User: The target is a DUF2007 domain-containing protein from the Bacteroidota/Chlorobiota group: MAKNNQPKTVLASRNTSIISVAESLLNDAGIIYQISKNGVTEIQVTGDENILNARKILIDLEELDFHDNR

The starting antibody Fv is: VH: EVQLVESGGGLVQPGGSLRLSCAASGFTFTRYYMHWVRQAPGKGLEWIGEIDPDDGSTNVHEKFKDRFTISVDKAKNSAYLQMNSLRAEDTAVYYCTRALNLSPSLKLLYVWGQGTLVTVSS VL: DIQLTQSPSSLSASVGDRVTITCRASESLKSGSLNVLQWYQQKPGKAPKLLIYAGSVLVSGVPSRFSGSGSGTDFTLTISSLQPEDFATYYCQQTLDGFTFGQGTKLEIK

The two are predicted to dock like this:
């Protein structure tokens, strides 16, 4: 079975502080990631298992980034 | 819309018991820890405890664990605070709040109810 | 239990002032590279509202005049240009070991 080497975005934000928290969370979990900037900052992960795990770790952080709590 | 509504507050005599309810809506109830926090009139915030609604496990501050119990009813999307042997110093507004657990140590009390007042007085 | 001490306990300031509130922890609040310290605002008669998490990260929708700084044991909440709606009590909170709130800082607008 061919290994998936295509990077997938697991978080995208214009908020550099949220990106920094996400980086810390992924580093603590031992998940290797890449940064790509394309109008926003994107965190990208390679490999199906790594992508799934990264998304589980970051799901609550995404709620904070996309939620308008005014 | 994510919403928490506390109820069950009121006037109770010292030594009495009271059960507070927290009705949750607009989110998957079992995915988020629920907390109780109280605030005596003119005083600061005081954490009481938390519950994992998925398995019912609790962590209650040592100060309260002999008198206060936290529980959930998954079918009603509700959390409860059972308070026994109430004292005058338990007079406070009681809040339920829903946490975002970003990590095992980074936990945010993000959604709050409006609180329910408990008055313990003769 | 980790103790959090806020300074000052209360202050009065004018609209447009820069306001600084401090929170000191009895032990370091670092977990990995993150500081597990939050700031909440509570207006009279209302529930607390999360402003800042991880020491310095502003919650979406909170005005940009609010900022958090500090690391380890010493943390600061700053309001860069005070507005009338900022009249409130501010609490720091840690979650590294249990859940502890600071005693609060009451901000009154002159």
């Amino acid at each position: 079975m061919a290994k998936n080497n295509q990077p997938k975005t697991v978080l995208a934000s214009r908020n550099t502080s949220i990106i920094s928290v996400a980086e810390s969370l992924l580093n603590d979990a031992g998940i290797i990631y890449q940064i790509s900037k394309n109008g926003v900052t994107e965190i990208q992960v390679t490999g199906d298992e790594n992508i799934l795990n990264a998304r589980k770790i970051l799901i609550d952080l995404e709620e904070l980034d996309f939620h308008d709590n005014r | 819309e994510v919403q928490l509504v506390e109820s069950g507050g009121g006037l109770v005599q010292p030594g009495g018991s009271l059960r507070l309810s927290c009705a949750a809506s607009g989110f998957t109830f079992t995915r988020y820890y629920m907390h109780w926090v109280r605030q005596a009139p003119g005083k600061g915030l005081e954490w009481i405890g938390e519950i994992d609604p998925d398995d019912g496990s609790t962590n209650v501050h040592e100060k309260f664990k002999d008198r206060f119990t936290i529980s959930v009813d998954k079918a009603k999307n509700s959390a409860y605070l059972q308070m026994n042997s109430l004292r005058a110093e338990d007079t406070a507004v009681y809040y339920c709040t829903r946490a975002l657990n970003l990590s095992p140590s980074l936990k945010l009390l993000y959604v709050w109810g409006q609180g329910t007042l408990v008055t313990v007085s003769s | 239990d980790i103790q959090l001490t806020q300074s000052p306990s209360s202050l009065s300031a004018s609209v447009g002032d820069r306001v600084t509130i401090t929170c000191r922890a009895s032990e370091s609040l670092k977990s990995g590279s993150l500081n597990v310290l939050q700031w909440y605002q509570q207006k009279p008669g209302k529930a607390p509202k999360l402003l800042i998490y991880a020491g310095s990260v502003l919650v979406s929708g909170v005005p940009s005049r609010f900022s958090g700084s500090g690391s380890g044991t010493d943390f600061t909440l700053t309001i860069s240009s005070l507005q009338p709606e900022d009249f409130a009590t501010y609490y720091c909170q840690q979650t590294l070991d249990g859940f502890t709130f600071g005693q609060g800082t009451k901000l009154e607008i002159k």

How does it sit?

Advisor: All structures and outcomes here are a structural model's predictions, plausible but untested. Numbering is sequential along each chain; H: and L: mark the antibody's heavy and light chains, and target residues have no prefix.

Heavy CDR3 covers the target helix carrying D60, L61 and L64, with H:R98 and H:Y32 engaging E63. The light chain reaches across to V21, S24 and L25 on another helix. This design is our first reference.

User: What about L to H at position H:102, Y to L at H:110 and V to E at L:59?

Advisor: H:L102 rests on D60, L61 and L64, and H:Y110 on L64 and H67; L:V59 has no stable contact. The mutant is predicted to be strongly deleterious, with no reliable pose. Disturbing two partners of L64 may be responsible.

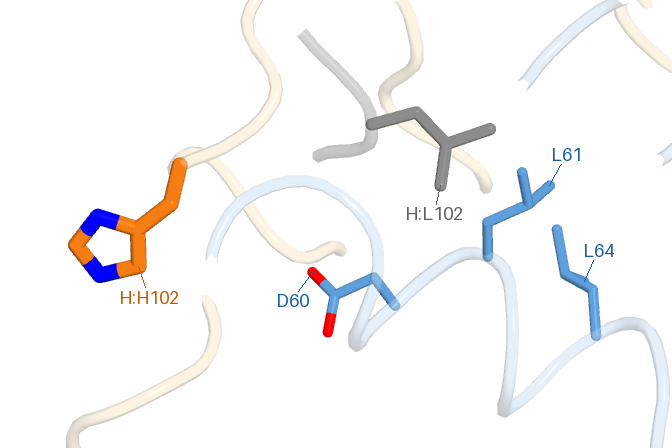
L to H at H:102, overlaid on the reference pose near D60, L61 and L64, with old side chains gray, new ones orange and target residues blue. These views use one predicted model apiece and draw its polar contacts as dashes; the text counts only contacts that most of the models share.

User: And N to Q at H:101 with S to T at H:103?

Advisor: The originals graze D60 and L25, respectively. The pair is predicted to be deleterious. H:Q101 gains a backbone hydrogen bond to D60 and H:T103 still grazes L25, so the contacts leave the loss unexplained.

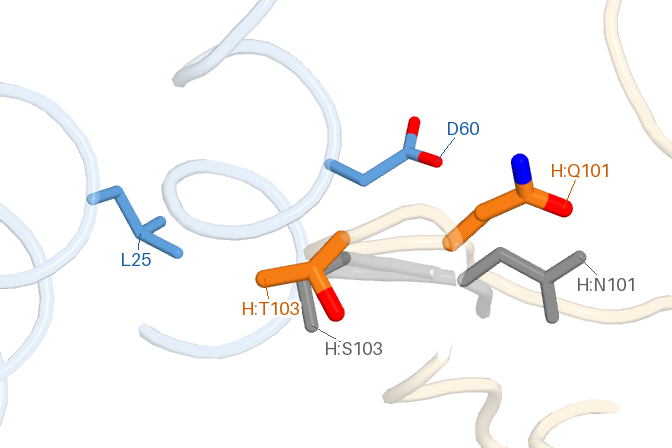
N to Q at H:101 and S to T at H:103, with L25 and D60.

User: Y to D at H:110 and L to Q at L:34?

Advisor: H:Y110 lies against L64 and H67, and L:L34 against V21, S24 and L25. A strongly deleterious effect is predicted, and no dependable pose emerges. Polar side chains probably suit these greasy patches poorly.

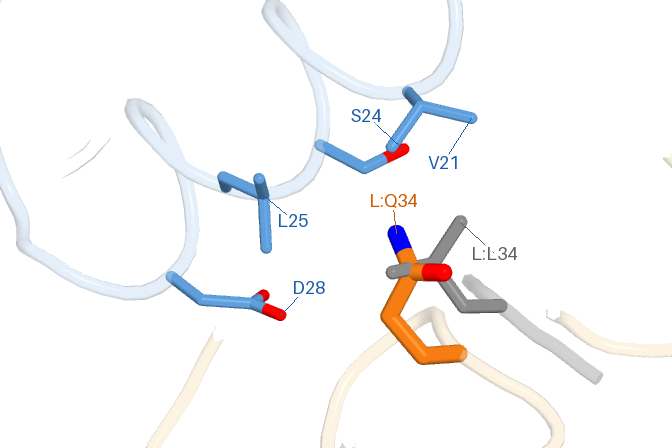
L to Q at L:34, with V21, S24, L25 and D28.

User: S to T at H:103, L to G at L:34 and L to I at L:58?

Advisor: H:S103 brushes L25, L:L34 covers V21, S24 and L25, and L:L58 has no lasting contact. This is predicted to be highly deleterious, leaving the pose uncertain. Glycine removes a packing side chain, the likeliest cause.

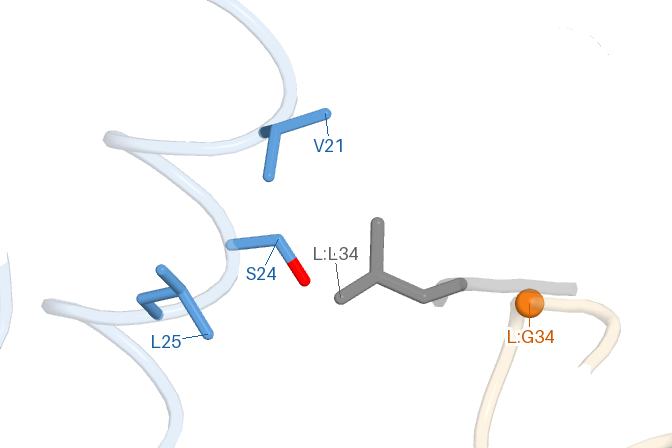
L to G at L:34, with V21, S24 and L25.

User: R to Y at H:98, Y to E at L:53 and S to Y at L:60?

Advisor: H:R98 forms a salt bridge with E63, framework residue L:Y53 leans on L61 and L64, and L:S60 hydrogen-bonds to the H67 backbone. The prediction is strongly deleterious, without a trustworthy pose. Removing a charge pair and placing an acid beside leucines could both hurt.

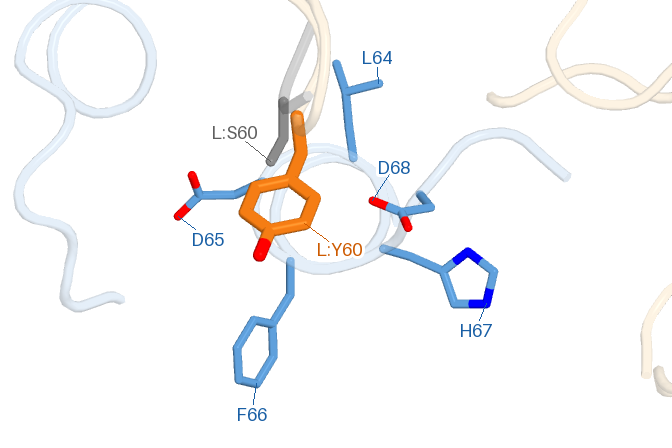
S to Y at L:60, with target residues L64 through D68.

User: L to Y at H:108, S to H at L:31 and G to R at L:32?

Advisor: H:L108 contacts L64, while the other two skim D28. These swaps are predicted to be very deleterious, and the pose is unresolved. All three add bulk, so crowding is possible.

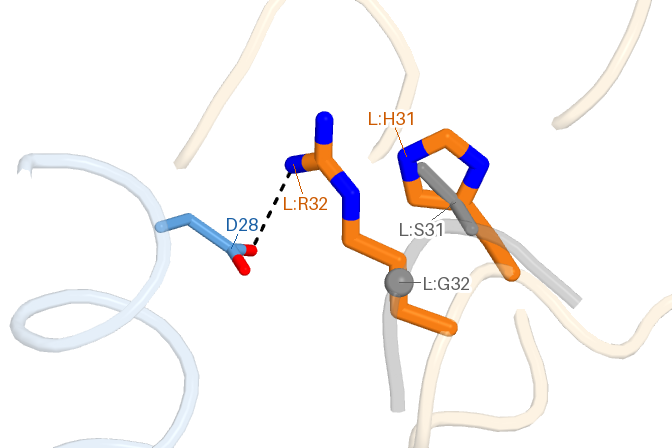
G to R at L:32 and S to H at L:31, with D28.

User: S to K at L:31, G to R at L:32 and Y to M at L:53?

Advisor: The first two skim D28, and L:Y53 meets L61 and L64. The mutant is predicted to be deleterious. L:R32 pairs with D28, but L:K31 finds no steady partner, L:M53 keeps only L64, and H:L102 loses L64. Thinner hydrophobic packing may outweigh the salt bridge.

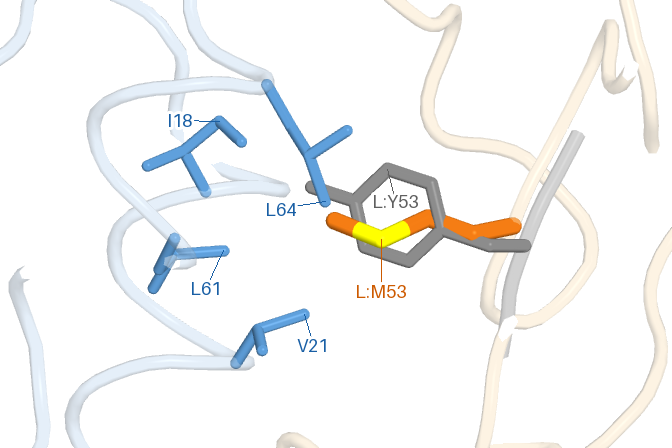
Y to M at L:53, with I18, V21, L61 and L64.

User: L to V at H:100, L to F at H:102 and Y to W at L:53?

Advisor: All three touch L64; the leucines also meet D60, and H:L102 and L:Y53 meet L61. A deleterious result is predicted. H:F102 adds L25, L:W53 adds I18 and V21, and H:Y32 bonds to D60, but H:V100 loses L64. That gap may matter more than the gains.

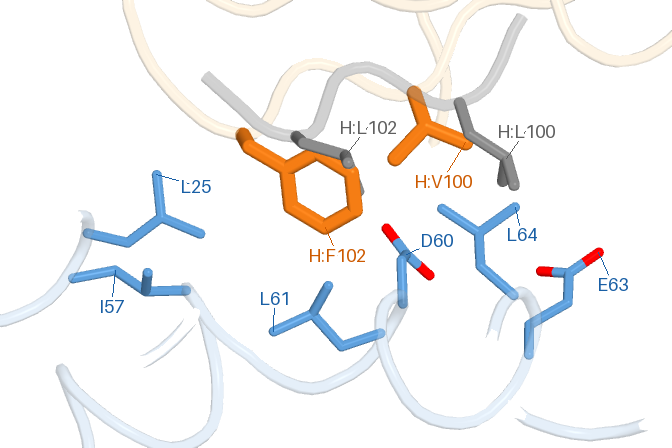
L to F at H:102 and L to V at H:100, with L25, I57, D60, L61, E63 and L64.

User: L to I at H:108 and L to V at L:34?

Advisor: The first sits on L64, the second on V21, S24 and L25. Together the swaps are predicted to be deleterious. H:I108 keeps L64 and L:S60 picks up D65, but L:V34 only brushes V21 and S24. Valine seems too short.

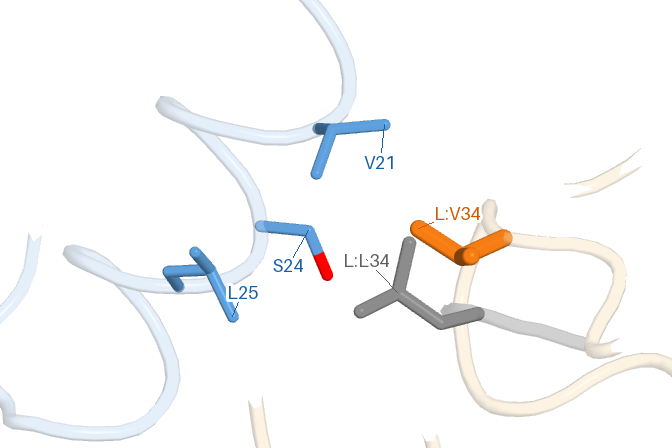
L to V at L:34, with V21, S24 and L25.

User: N to Q at H:101, G to L at L:32 and G to A at L:55?

Advisor: H:N101 grazes D60, L:G32 grazes D28, and L:G55 has no regular contact. This mutant is predicted to be beneficial and becomes the reference. H:Q101 makes its backbone hydrogen bond to D60, L:L32 settles against D28, and L:A55 stays clear of the target. L:S33 moves its hydrogen bonding from S24 to D28, L:Y53 trades L61 for V21, and L:V57 leaves S17. A better hold on D28 may explain the gain, though no swap is isolated.

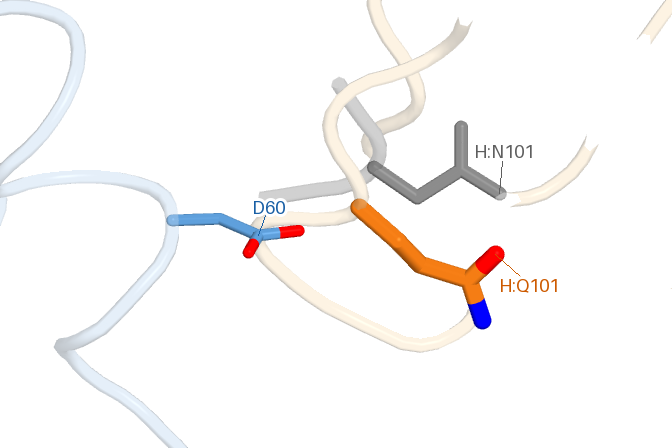
N to Q at H:101, with D60.

User: L to S at H:100, S to E at L:33 and S to D at L:60?

Advisor: In the new reference, H:L100 covers D60, E63 and L64, L:S33 bonds to D28, and L:S60 bonds to the L64 backbone and touches H67. The outcome is predicted to be strongly deleterious, with no credible pose. Lost packing and acids facing an acidic surface are plausible causes.

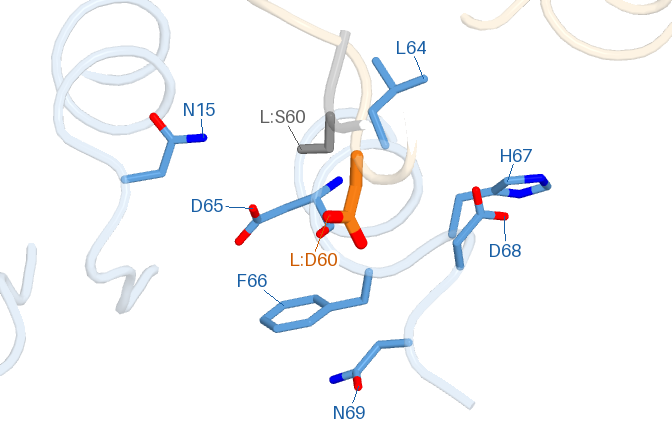
S to D at L:60, with N15 and target residues L64 through N69.

User: Y to L at H:110 and S to Y at L:60?

Advisor: Both originals touch L64 and H67, with hydrogen bonds from H:Y110 to H67 and from L:S60 to the L64 backbone. The pair is predicted to be highly deleterious. H:L110 retains only L64, and L:Y60 meets F66. Earlier contacts with S17, S24 and L61 return while the backbone bonds at D28 and D60 vanish, suggesting the binder slips back.

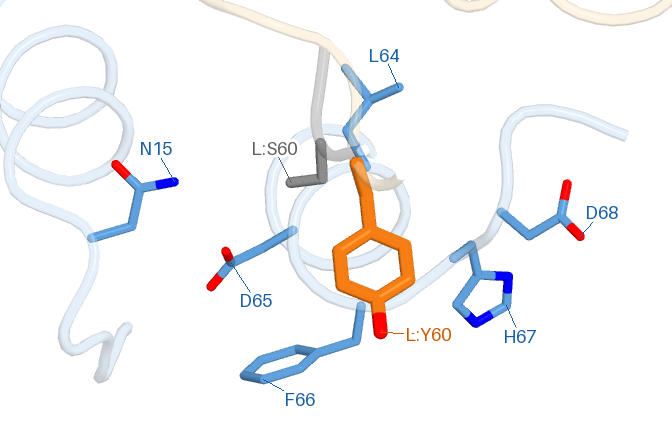
S to Y at L:60, with N15 and target residues L64 through D68.

User: Y to R at H:110, S to V at L:31 and S to R at L:33?

Advisor: H:Y110 holds L64 and H67, L:S31 skims D28, and L:S33 bonds to it. Here the prediction is strongly deleterious. H:R110 keeps only L64, L:V31 loses contact, and L:R33 merely brushes S24 and N27. Hydrogen bonds from H:Y32 to E63 and H:Q101 to D60 also go, so weakened polar anchoring may be to blame.

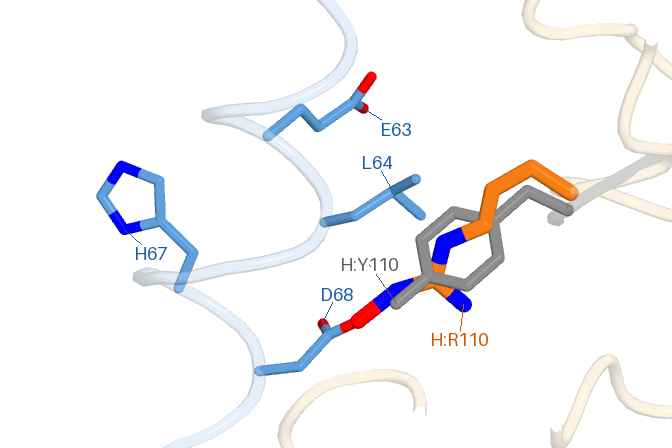
Y to R at H:110, with E63, L64, H67 and D68.

User: Y to F at H:32 and L to F at L:34?

Advisor: H:Y32 hydrogen-bonds to E63, and L:L34 now rests only on S24. The swaps are predicted to be beneficial, and both carry into a new reference. H:F32 lies against E63 and L:F34 spans V21, S24 and L25, though L:S60 loses H67. The larger ring plausibly refills the hydrophobic patch, but either swap could contribute.

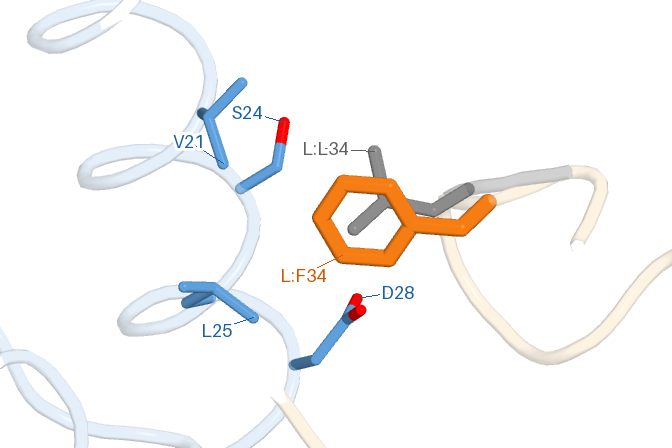
L to F at L:34, with V21, S24, L25 and D28.

User: R to K at H:31, L to R at L:32 and S to R at L:33?

Advisor: H:R31 touches I59 and pairs with D60, L:L32 leans on D28, and L:S33 bonds to D28. This is predicted to be strongly deleterious. Both new arginines form salt bridges with D28, while H:K31 loses its contacts. Two charges sharing one aspartate may not repay the losses.

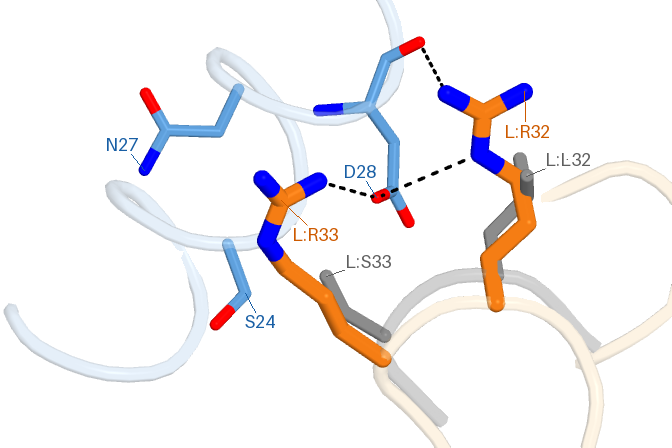
S to R at L:33 and L to R at L:32, with S24, N27 and D28.

User: L to I at H:108, F to I at L:34 and S to F at L:60?

Advisor: H:L108 contacts L64, L:F34 spans V21, S24 and L25, and L:S60 grazes N15, L64 and F66. A highly deleterious effect is predicted. L:F60 meets F66, but H:I108 scarcely reaches L64 and L:I34 loses V21. The isoleucines probably fill these spaces less well.

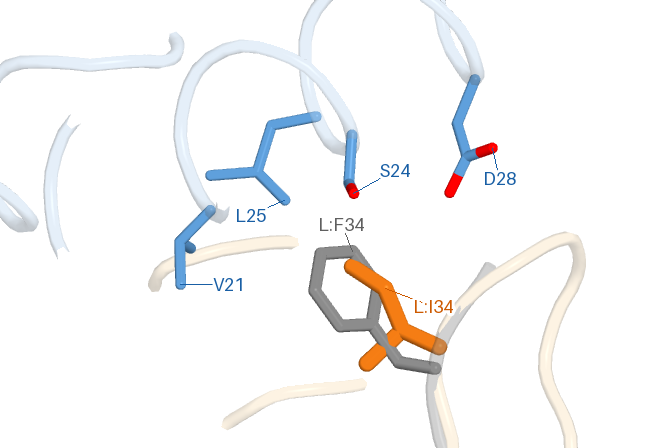
F to I at L:34, with V21, S24, L25 and D28.

User: L to A at H:100, L to G at L:32 and F to W at L:34?

Advisor: H:L100 covers D60, E63 and L64, L:L32 meets D28, and L:F34 covers V21, S24 and L25. The mutant is predicted to be very deleterious. L:W34 keeps that patch and bonds to D28, but H:A100 hardly touches the target, L:G32 loses contact, and L:S33 loses its backbone bond. The two shortened residues are the likelier cause.

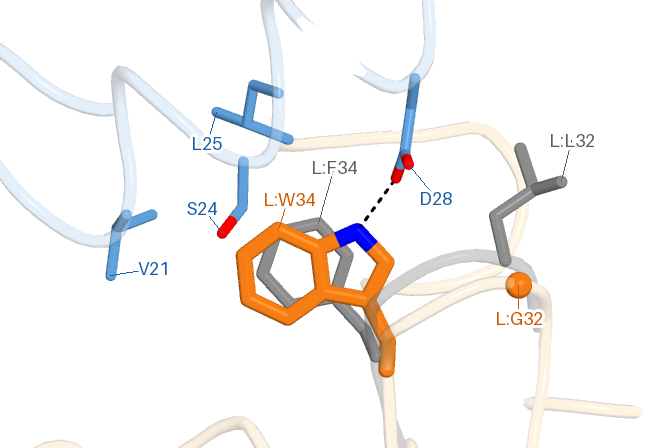
F to W at L:34 and L to G at L:32, with V21, S24, L25 and D28.

User: Which design is best overall?

Advisor: The current reference, predicted to be far better than the start, with a confidently modelled interface: VH: EVQLVESGGGLVQPGGSLRLSCAASGFTFTRFYMHWVRQAPGKGLEWIGEIDPDDGSTNVHEKFKDRFTISVDKAKNSAYLQMNSLRAEDTAVYYCTRALQLSPSLKLLYVWGQGTLVTVSS VL: DIQLTQSPSSLSASVGDRVTITCRASESLKSLSFNVLQWYQQKPGKAPKLLIYAASVLVSGVPSRFSGSGSGTDFTLTISSLQPEDFATYYCQQTLDGFTFGQGTKLEIK

It carries Y to F at H:32, N to Q at H:101, G to L at L:32, L to F at L:34 and G to A at L:55.

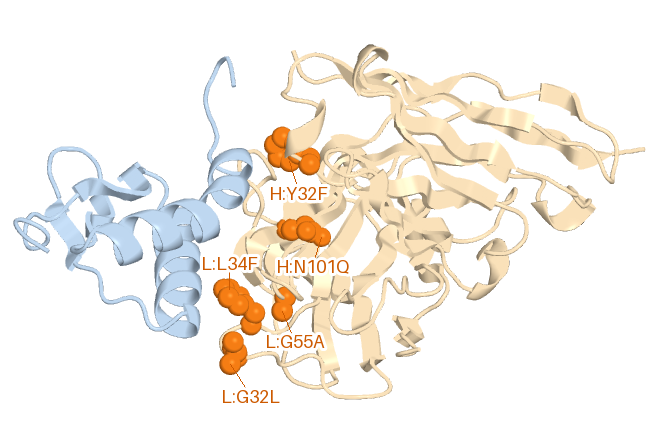
The final complex, with the target pale blue, the binder pale orange and changed side chains as orange spheres.

User: What does this target want from a binder?

Advisor: The predictions favor hydrophobic cover around L64, from leucines at H:100, H:102 and H:108 and tyrosines at H:110 and L:53, plus phenylalanine at L:34 over V21, S24 and L25. Along the acidic rim, they favor H:R31 and H:Q101 at D60, H:R98 and H:F32 at E63, and L:L32 with a small, hydrogen-bonding L:S33 at D28.

Because the swaps come in groups, individual preferences are inferences. The predictions argue against shortened or polar side chains over the hydrophobic patches, bulky or acidic residues at L:60, and arginines at L:32 or L:33, even when they form salt bridges.